Student: The target is flagellar protein FliL from Clostridium ljungdahlii.

Target sequence: MNLADEGGNRYLKVAVYLGFNDKKLTSELTAKKPIVTDAVIQILRTKKAADISAKNMNNIKLEIIQKINPMLEKGQLNNVYFTDIIIQ

Starting nanobody, numbered sequentially along its chain: DVQLVESGGGLVQAGGSLRLSCAASGFTFSSYAMYWGRQAPGKGREWVSGISADGKYTAYASSVKGRFTISRDNAKNTLYLQMNNLKPEDTALYYCVKDRLPPPPGYLPLFAEDYWGQGTQVTVSS

Tutor: All structures and outcomes here are computed predictions, not measurements.

Student: What is your verdict on the binder substitution Y57→W: a help, a hindrance, or neither?

Tutor: A predicted help. In CDR2, tryptophan keeps tyrosine's contacts with target S27, E28 and K74 and adds E73, probably because its larger ring reaches farther. This variant becomes the reference, the best design so far, on which new trials build.

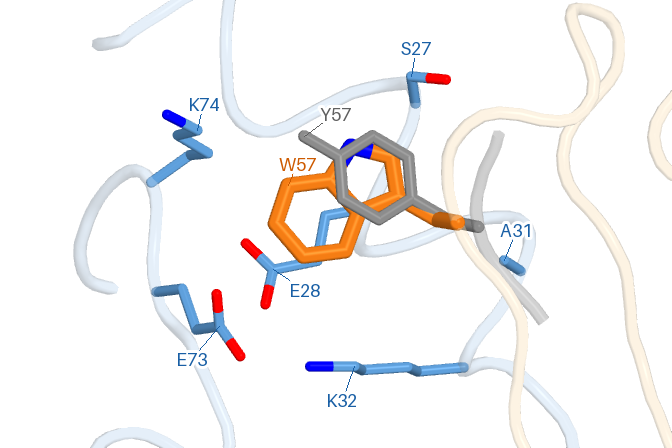
Y57→W, with the old side chain gray, the new one orange, and target S27, E28, E73 and K74 blue. Throughout, dashed lines are the polar contacts of just the one model drawn; some don't hold up in repeat predictions, and the text doesn't count them.

Student: Would P103→K + L110→G hurt the binder's grip?

Tutor: Yes, predicted binding falls sharply, and no reliable pose emerges. Both sit in CDR3. P103 only grazes the target, but L110 pairs its backbone with target V16 and nestles against V16, L18 and V40. Losing that hydrophobic side chain is a plausible cause, though neither substitution is tested alone.

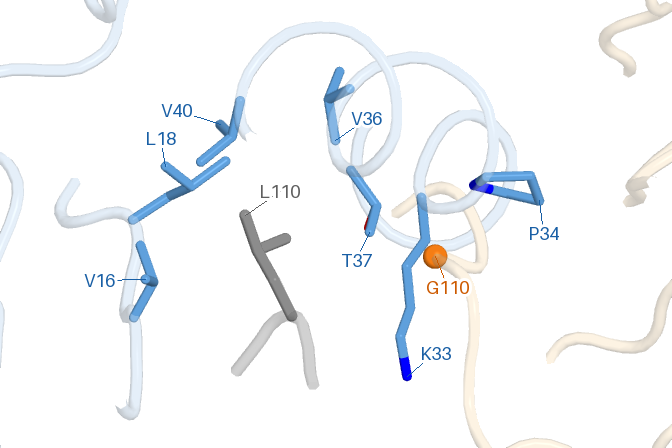
L110→G overlaid on the reference pose, near target V16, L18 and V40.

Student: Is D54→S + G106→A likely to be harmful?

Tutor: Yes, likely very harmful, leaving the binder's placement uncertain. D54 in CDR2 merely brushes target S27, while G106 in CDR3 forms a backbone hydrogen bond with target F20. That bond may need glycine's flexibility, but either substitution could be responsible.

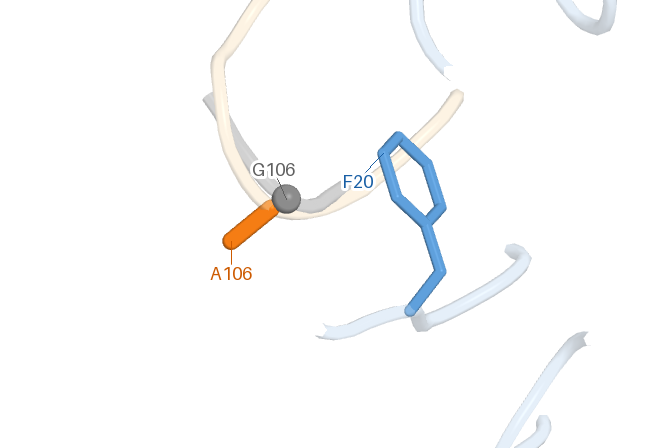
G106→A beside target F20.

Student: Does D99→E + P109→Y show enhanced predicted affinity over the reference?

Tutor: No, comparable, so the reference stays. In CDR3, position 99 loses its salt bridge to target K33, while tyrosine keeps proline's contact with target Y17 and adds A15. Binder L110 also gains target V36, and binder L108 loses target T30. Gains and losses may cancel.

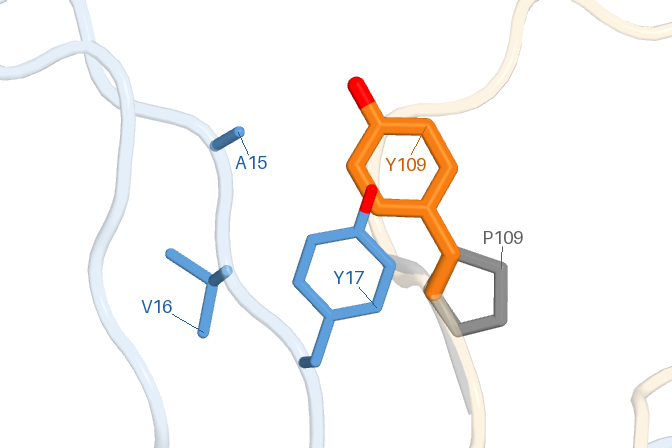
P109→Y beside target A15, V16 and Y17.

Student: Tell me if P104→S + P105→D compromises binding.

Tutor: It doesn't; it strengthens predicted binding, and both substitutions enter the reference. Neither CDR3 proline touches the target steadily. Serine now skims target F20 and T26, while aspartate hydrogen-bonds to T26 and rests against K23, whose positive charge may suit it. Binder Y107 also shifts from target Y81 to Y17. The credit belongs to the pair.

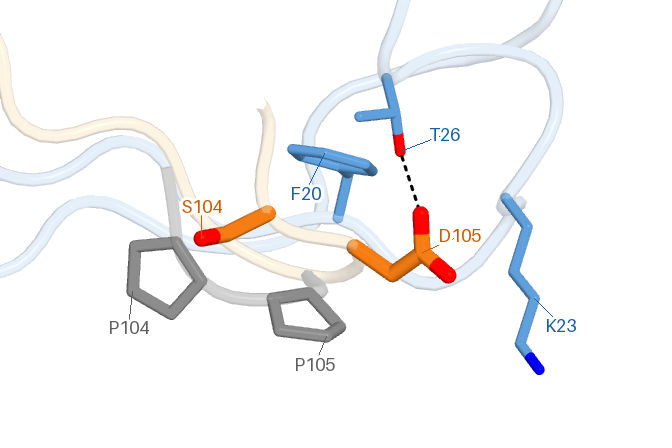
P104→S + P105→D with target F20, K23 and T26.

Student: Is D105→Y + L108→D a help, a hindrance, or neither?

Tutor: A severe predicted hindrance, with no dependable pose. It removes the aspartate that bonds to target T26 and puts a charge where CDR3's L108 meets target L18, L29 and K33. Burying a carboxylate beside leucines is probably costly, though the effects cannot be separated.

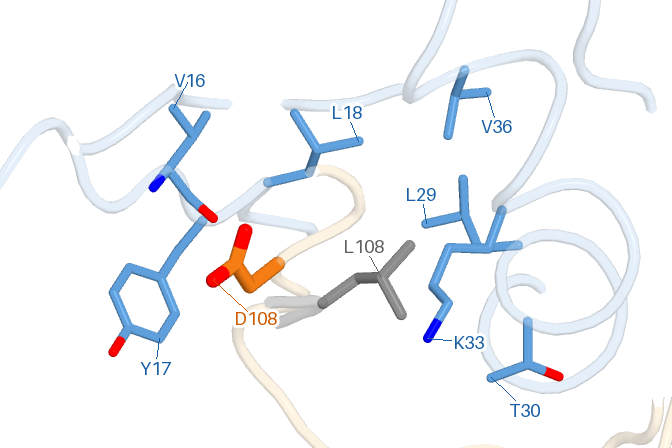
L108→D overlaid on the reference pose, near target L18, L29 and K33.

Student: Would W57→Y + D105→P loosen the binder's hold?

Tutor: Yes, it is expected to weaken binding. Restoring these starting residues gives up the contacts with target E73 and K23 and the hydrogen bond to T26. That fits the earlier gains without showing which position matters more.

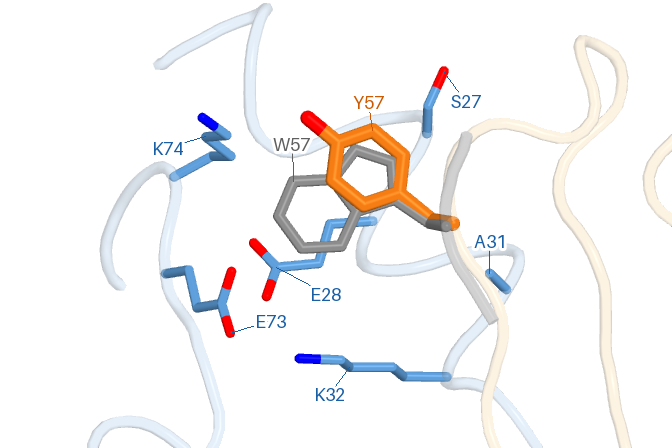
W57→Y with target S27, E28, E73 and K74.

Student: Is G50→V likely to harm binding?

Tutor: Yes, the predicted harm is large, and the complex cannot be modelled with confidence. G50 in CDR2 lightly touches target A31. A branched side chain may crowd the interface or disturb the nanobody's own fold.

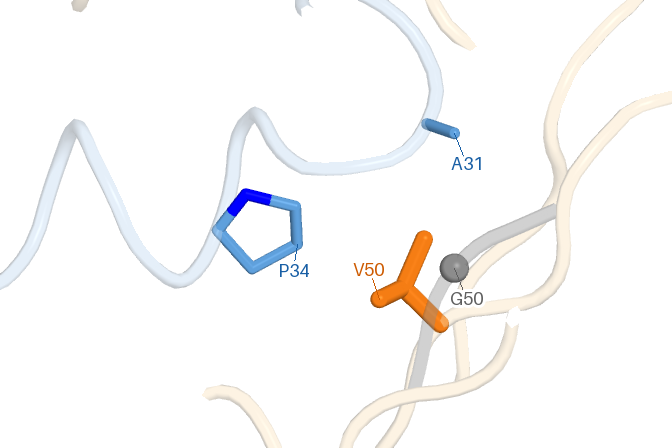
G50→V near target A31 and P34.

Student: Does S104→W raise modelled affinity above the reference?

Tutor: No, it diminishes it. Both serine and tryptophan only skim target F20 and T26, so the contacts do not explain the drop. The added bulk buys no new packing.

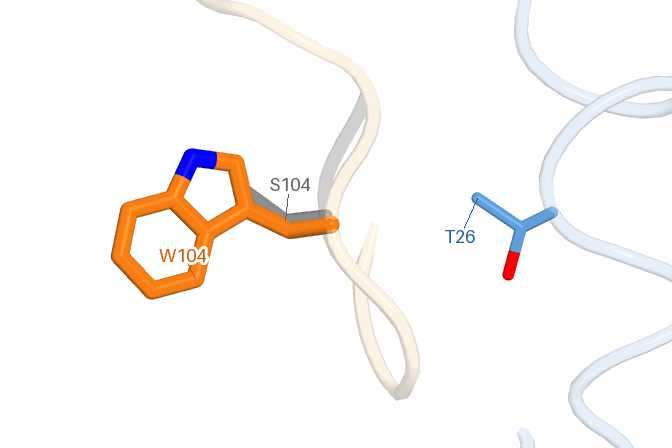
S104→W beside target T26.

Student: Tell me whether P103→N + F111→I compromises binding.

Tutor: Yes, predicted binding is badly compromised, with no trustworthy pose. In the reference, P103 leans on target T30, and F111 in CDR3 covers target M1, V16, T37 and I41. Isoleucine may be too small for that largely hydrophobic patch, although losing the proline could also contribute.

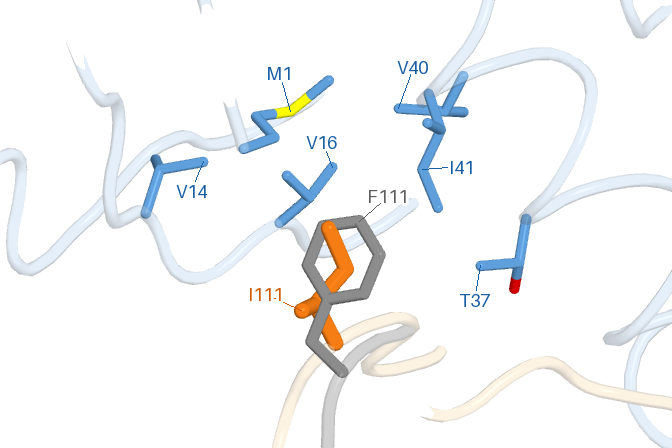
F111→I with target M1, V16, T37 and I41.

Student: Could you give me your verdict on P103→Y + L108→I?

Tutor: A major hindrance, as modelled. Isoleucine keeps the backbone hydrogen bond to target L18 and the contact with L29, but trades packing against L18 and K33 for F20. Position 103 moves from target T30 to T26, and binder D105 loses its hydrogen bond there. Side-chain shape seems to matter even when the backbone pairing survives.

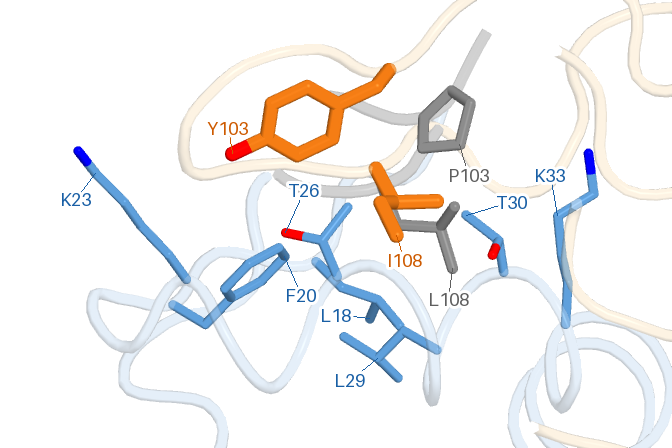
P103→Y + L108→I with target L18, F20, T26, L29, T30 and K33.

Student: Would S52→G + G106→P hurt the grip?

Tutor: Yes, it is predicted to weaken greatly, and the pose becomes uncertain. S52 in CDR2 loses the side chain lying against target S27. Proline at 106 restricts the backbone and lacks an amide hydrogen, which could disrupt pairing with target F20. Neither effect is isolated.

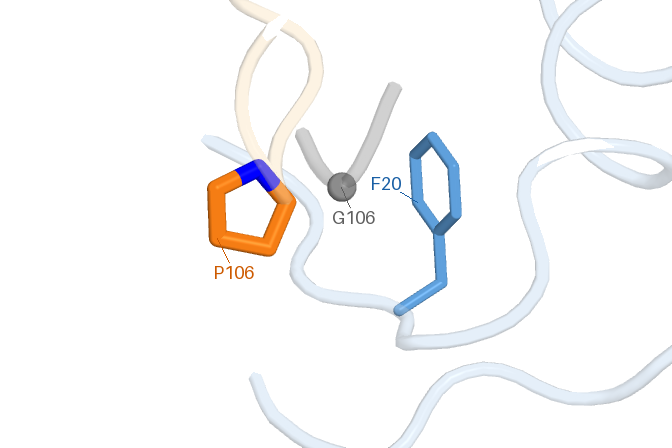
G106→P beside target F20.

Student: Is L108→Y likely to be harmful?

Tutor: Yes, likely very harmful, with no convincing placement on the target. This substitution comes alone, so position 108 itself matters. The space among target L18, L29 and K33 apparently fits leucine but not a larger ring with a polar tip.

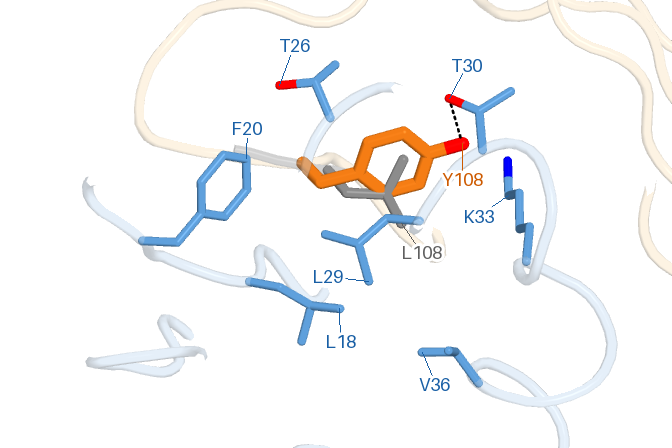
L108→Y among target L18, L29 and K33.

Student: Does P109→L show enhanced computed affinity over the reference?

Tutor: Yes, enhanced, and it is carried forward. Leucine lies against target Y17 as proline does, and binder F111 gains target V40. Position 109 sits between two residues that pair with the target's backbone, so removing proline may let that stretch settle. The earlier tyrosine brings no net gain, but its effect is entangled with D99→E.

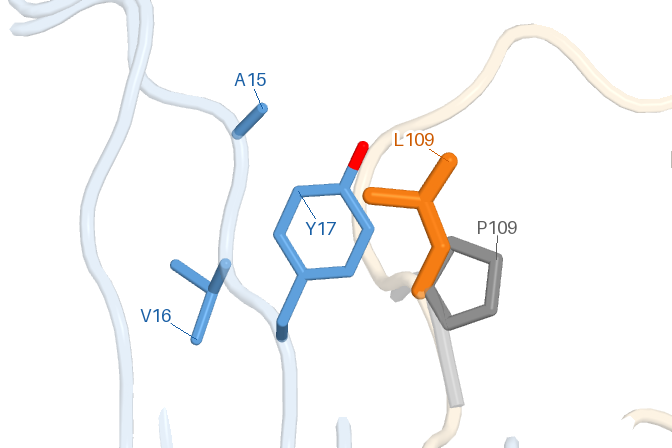
P109→L beside target A15, V16 and Y17.

Student: Tell me if I51→M compromises binding.

Tutor: Yes, severely, in the prediction. Either side chain at this CDR2 position only grazes target A31, so the contacts offer no explanation. Packing within the nanobody might be disturbed.

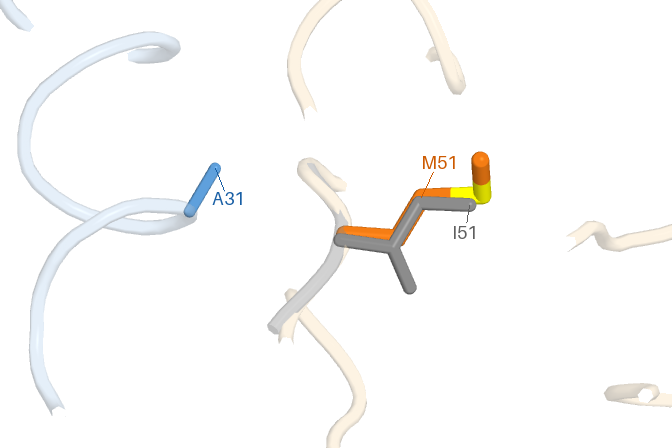
I51→M near target A31.

Student: And I51→V: a help, a hindrance, or neither?

Tutor: Neither, really, as predicted, so the reference keeps isoleucine. The light touch on target A31 persists. Valine branches near the backbone like isoleucine and unlike methionine, which may be why it is tolerated.

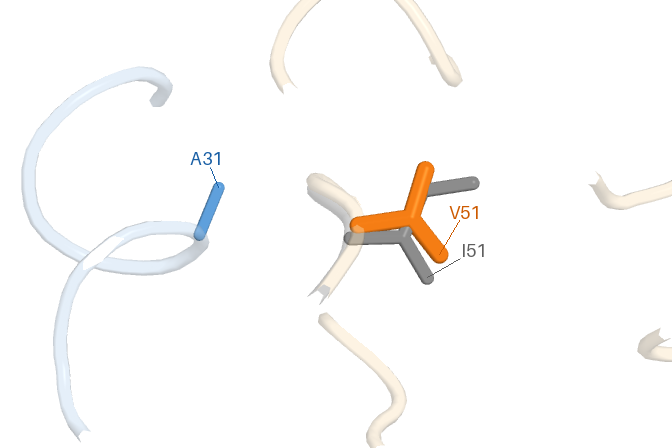
I51→V near target A31.

Student: Would Y35→A + P103→I hurt the binder's grip?

Tutor: Yes, expected binding is far weaker, without a reliable pose. Y35 in CDR1 hydrogen-bonds to the backbone of target T30 and presses against K33 and P34, roles that alanine's methyl group is unlikely to fill. Replacing P103, which also meets target T30, may add to the loss.

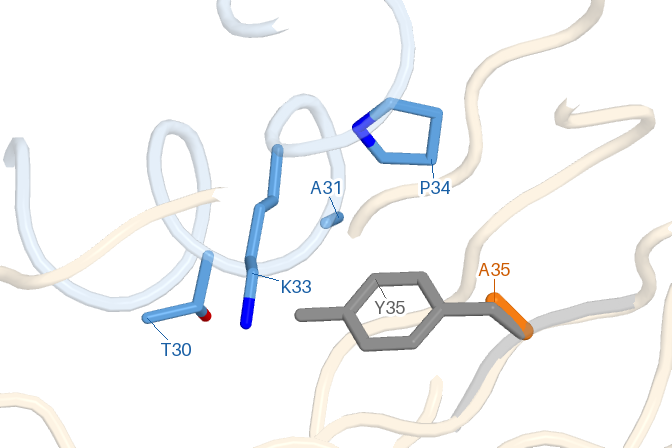
Y35→A overlaid on the reference pose, near target T30, K33 and P34.

Student: Which design comes out best overall?

Tutor: The one carrying Y57→W + P104→S + P105→D + P109→L. It is predicted to bind far better than the start, with a confidently modelled interface.

Final sequence: DVQLVESGGGLVQAGGSLRLSCAASGFTFSSYAMYWGRQAPGKGREWVSGISADGKWTAYASSVKGRFTISRDNAKNTLYLQMNNLKPEDTALYYCVKDRLPPSDGYLLLFAEDYWGQGTQVTVSS

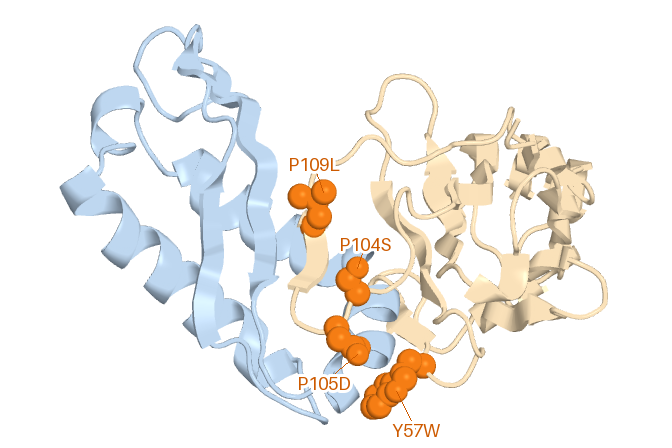
The final complex, with the target pale blue, the binder pale orange, and side chains that differ from the start as orange spheres.

Student: What does this target want from a binder?

Tutor: The predictions favor a CDR3 that runs along the target's strand, with binder G106, L108 and L110 pairing backbones with target F20, L18 and V16. They favor fitted hydrophobic side chains there: leucine at 108 and 109 and, judging from paired substitutions, leucine at 110 and phenylalanine at 111.

Around the target's helical surface, they favor tryptophan at binder position 57, and serine at 104 together with a hydrogen-bonding aspartate at 105. Binder Y35, P103 and G106 look worth keeping, though none is changed alone. Binder D99 and D114 form salt bridges with target K33, but neither is shown to be essential.

The predictions argue against valine at binder position 50, methionine at 51, tryptophan at 104 and tyrosine at 108, and probably against a charge at 108. Extra bulk appears useful only where there is room for it and a target surface to meet.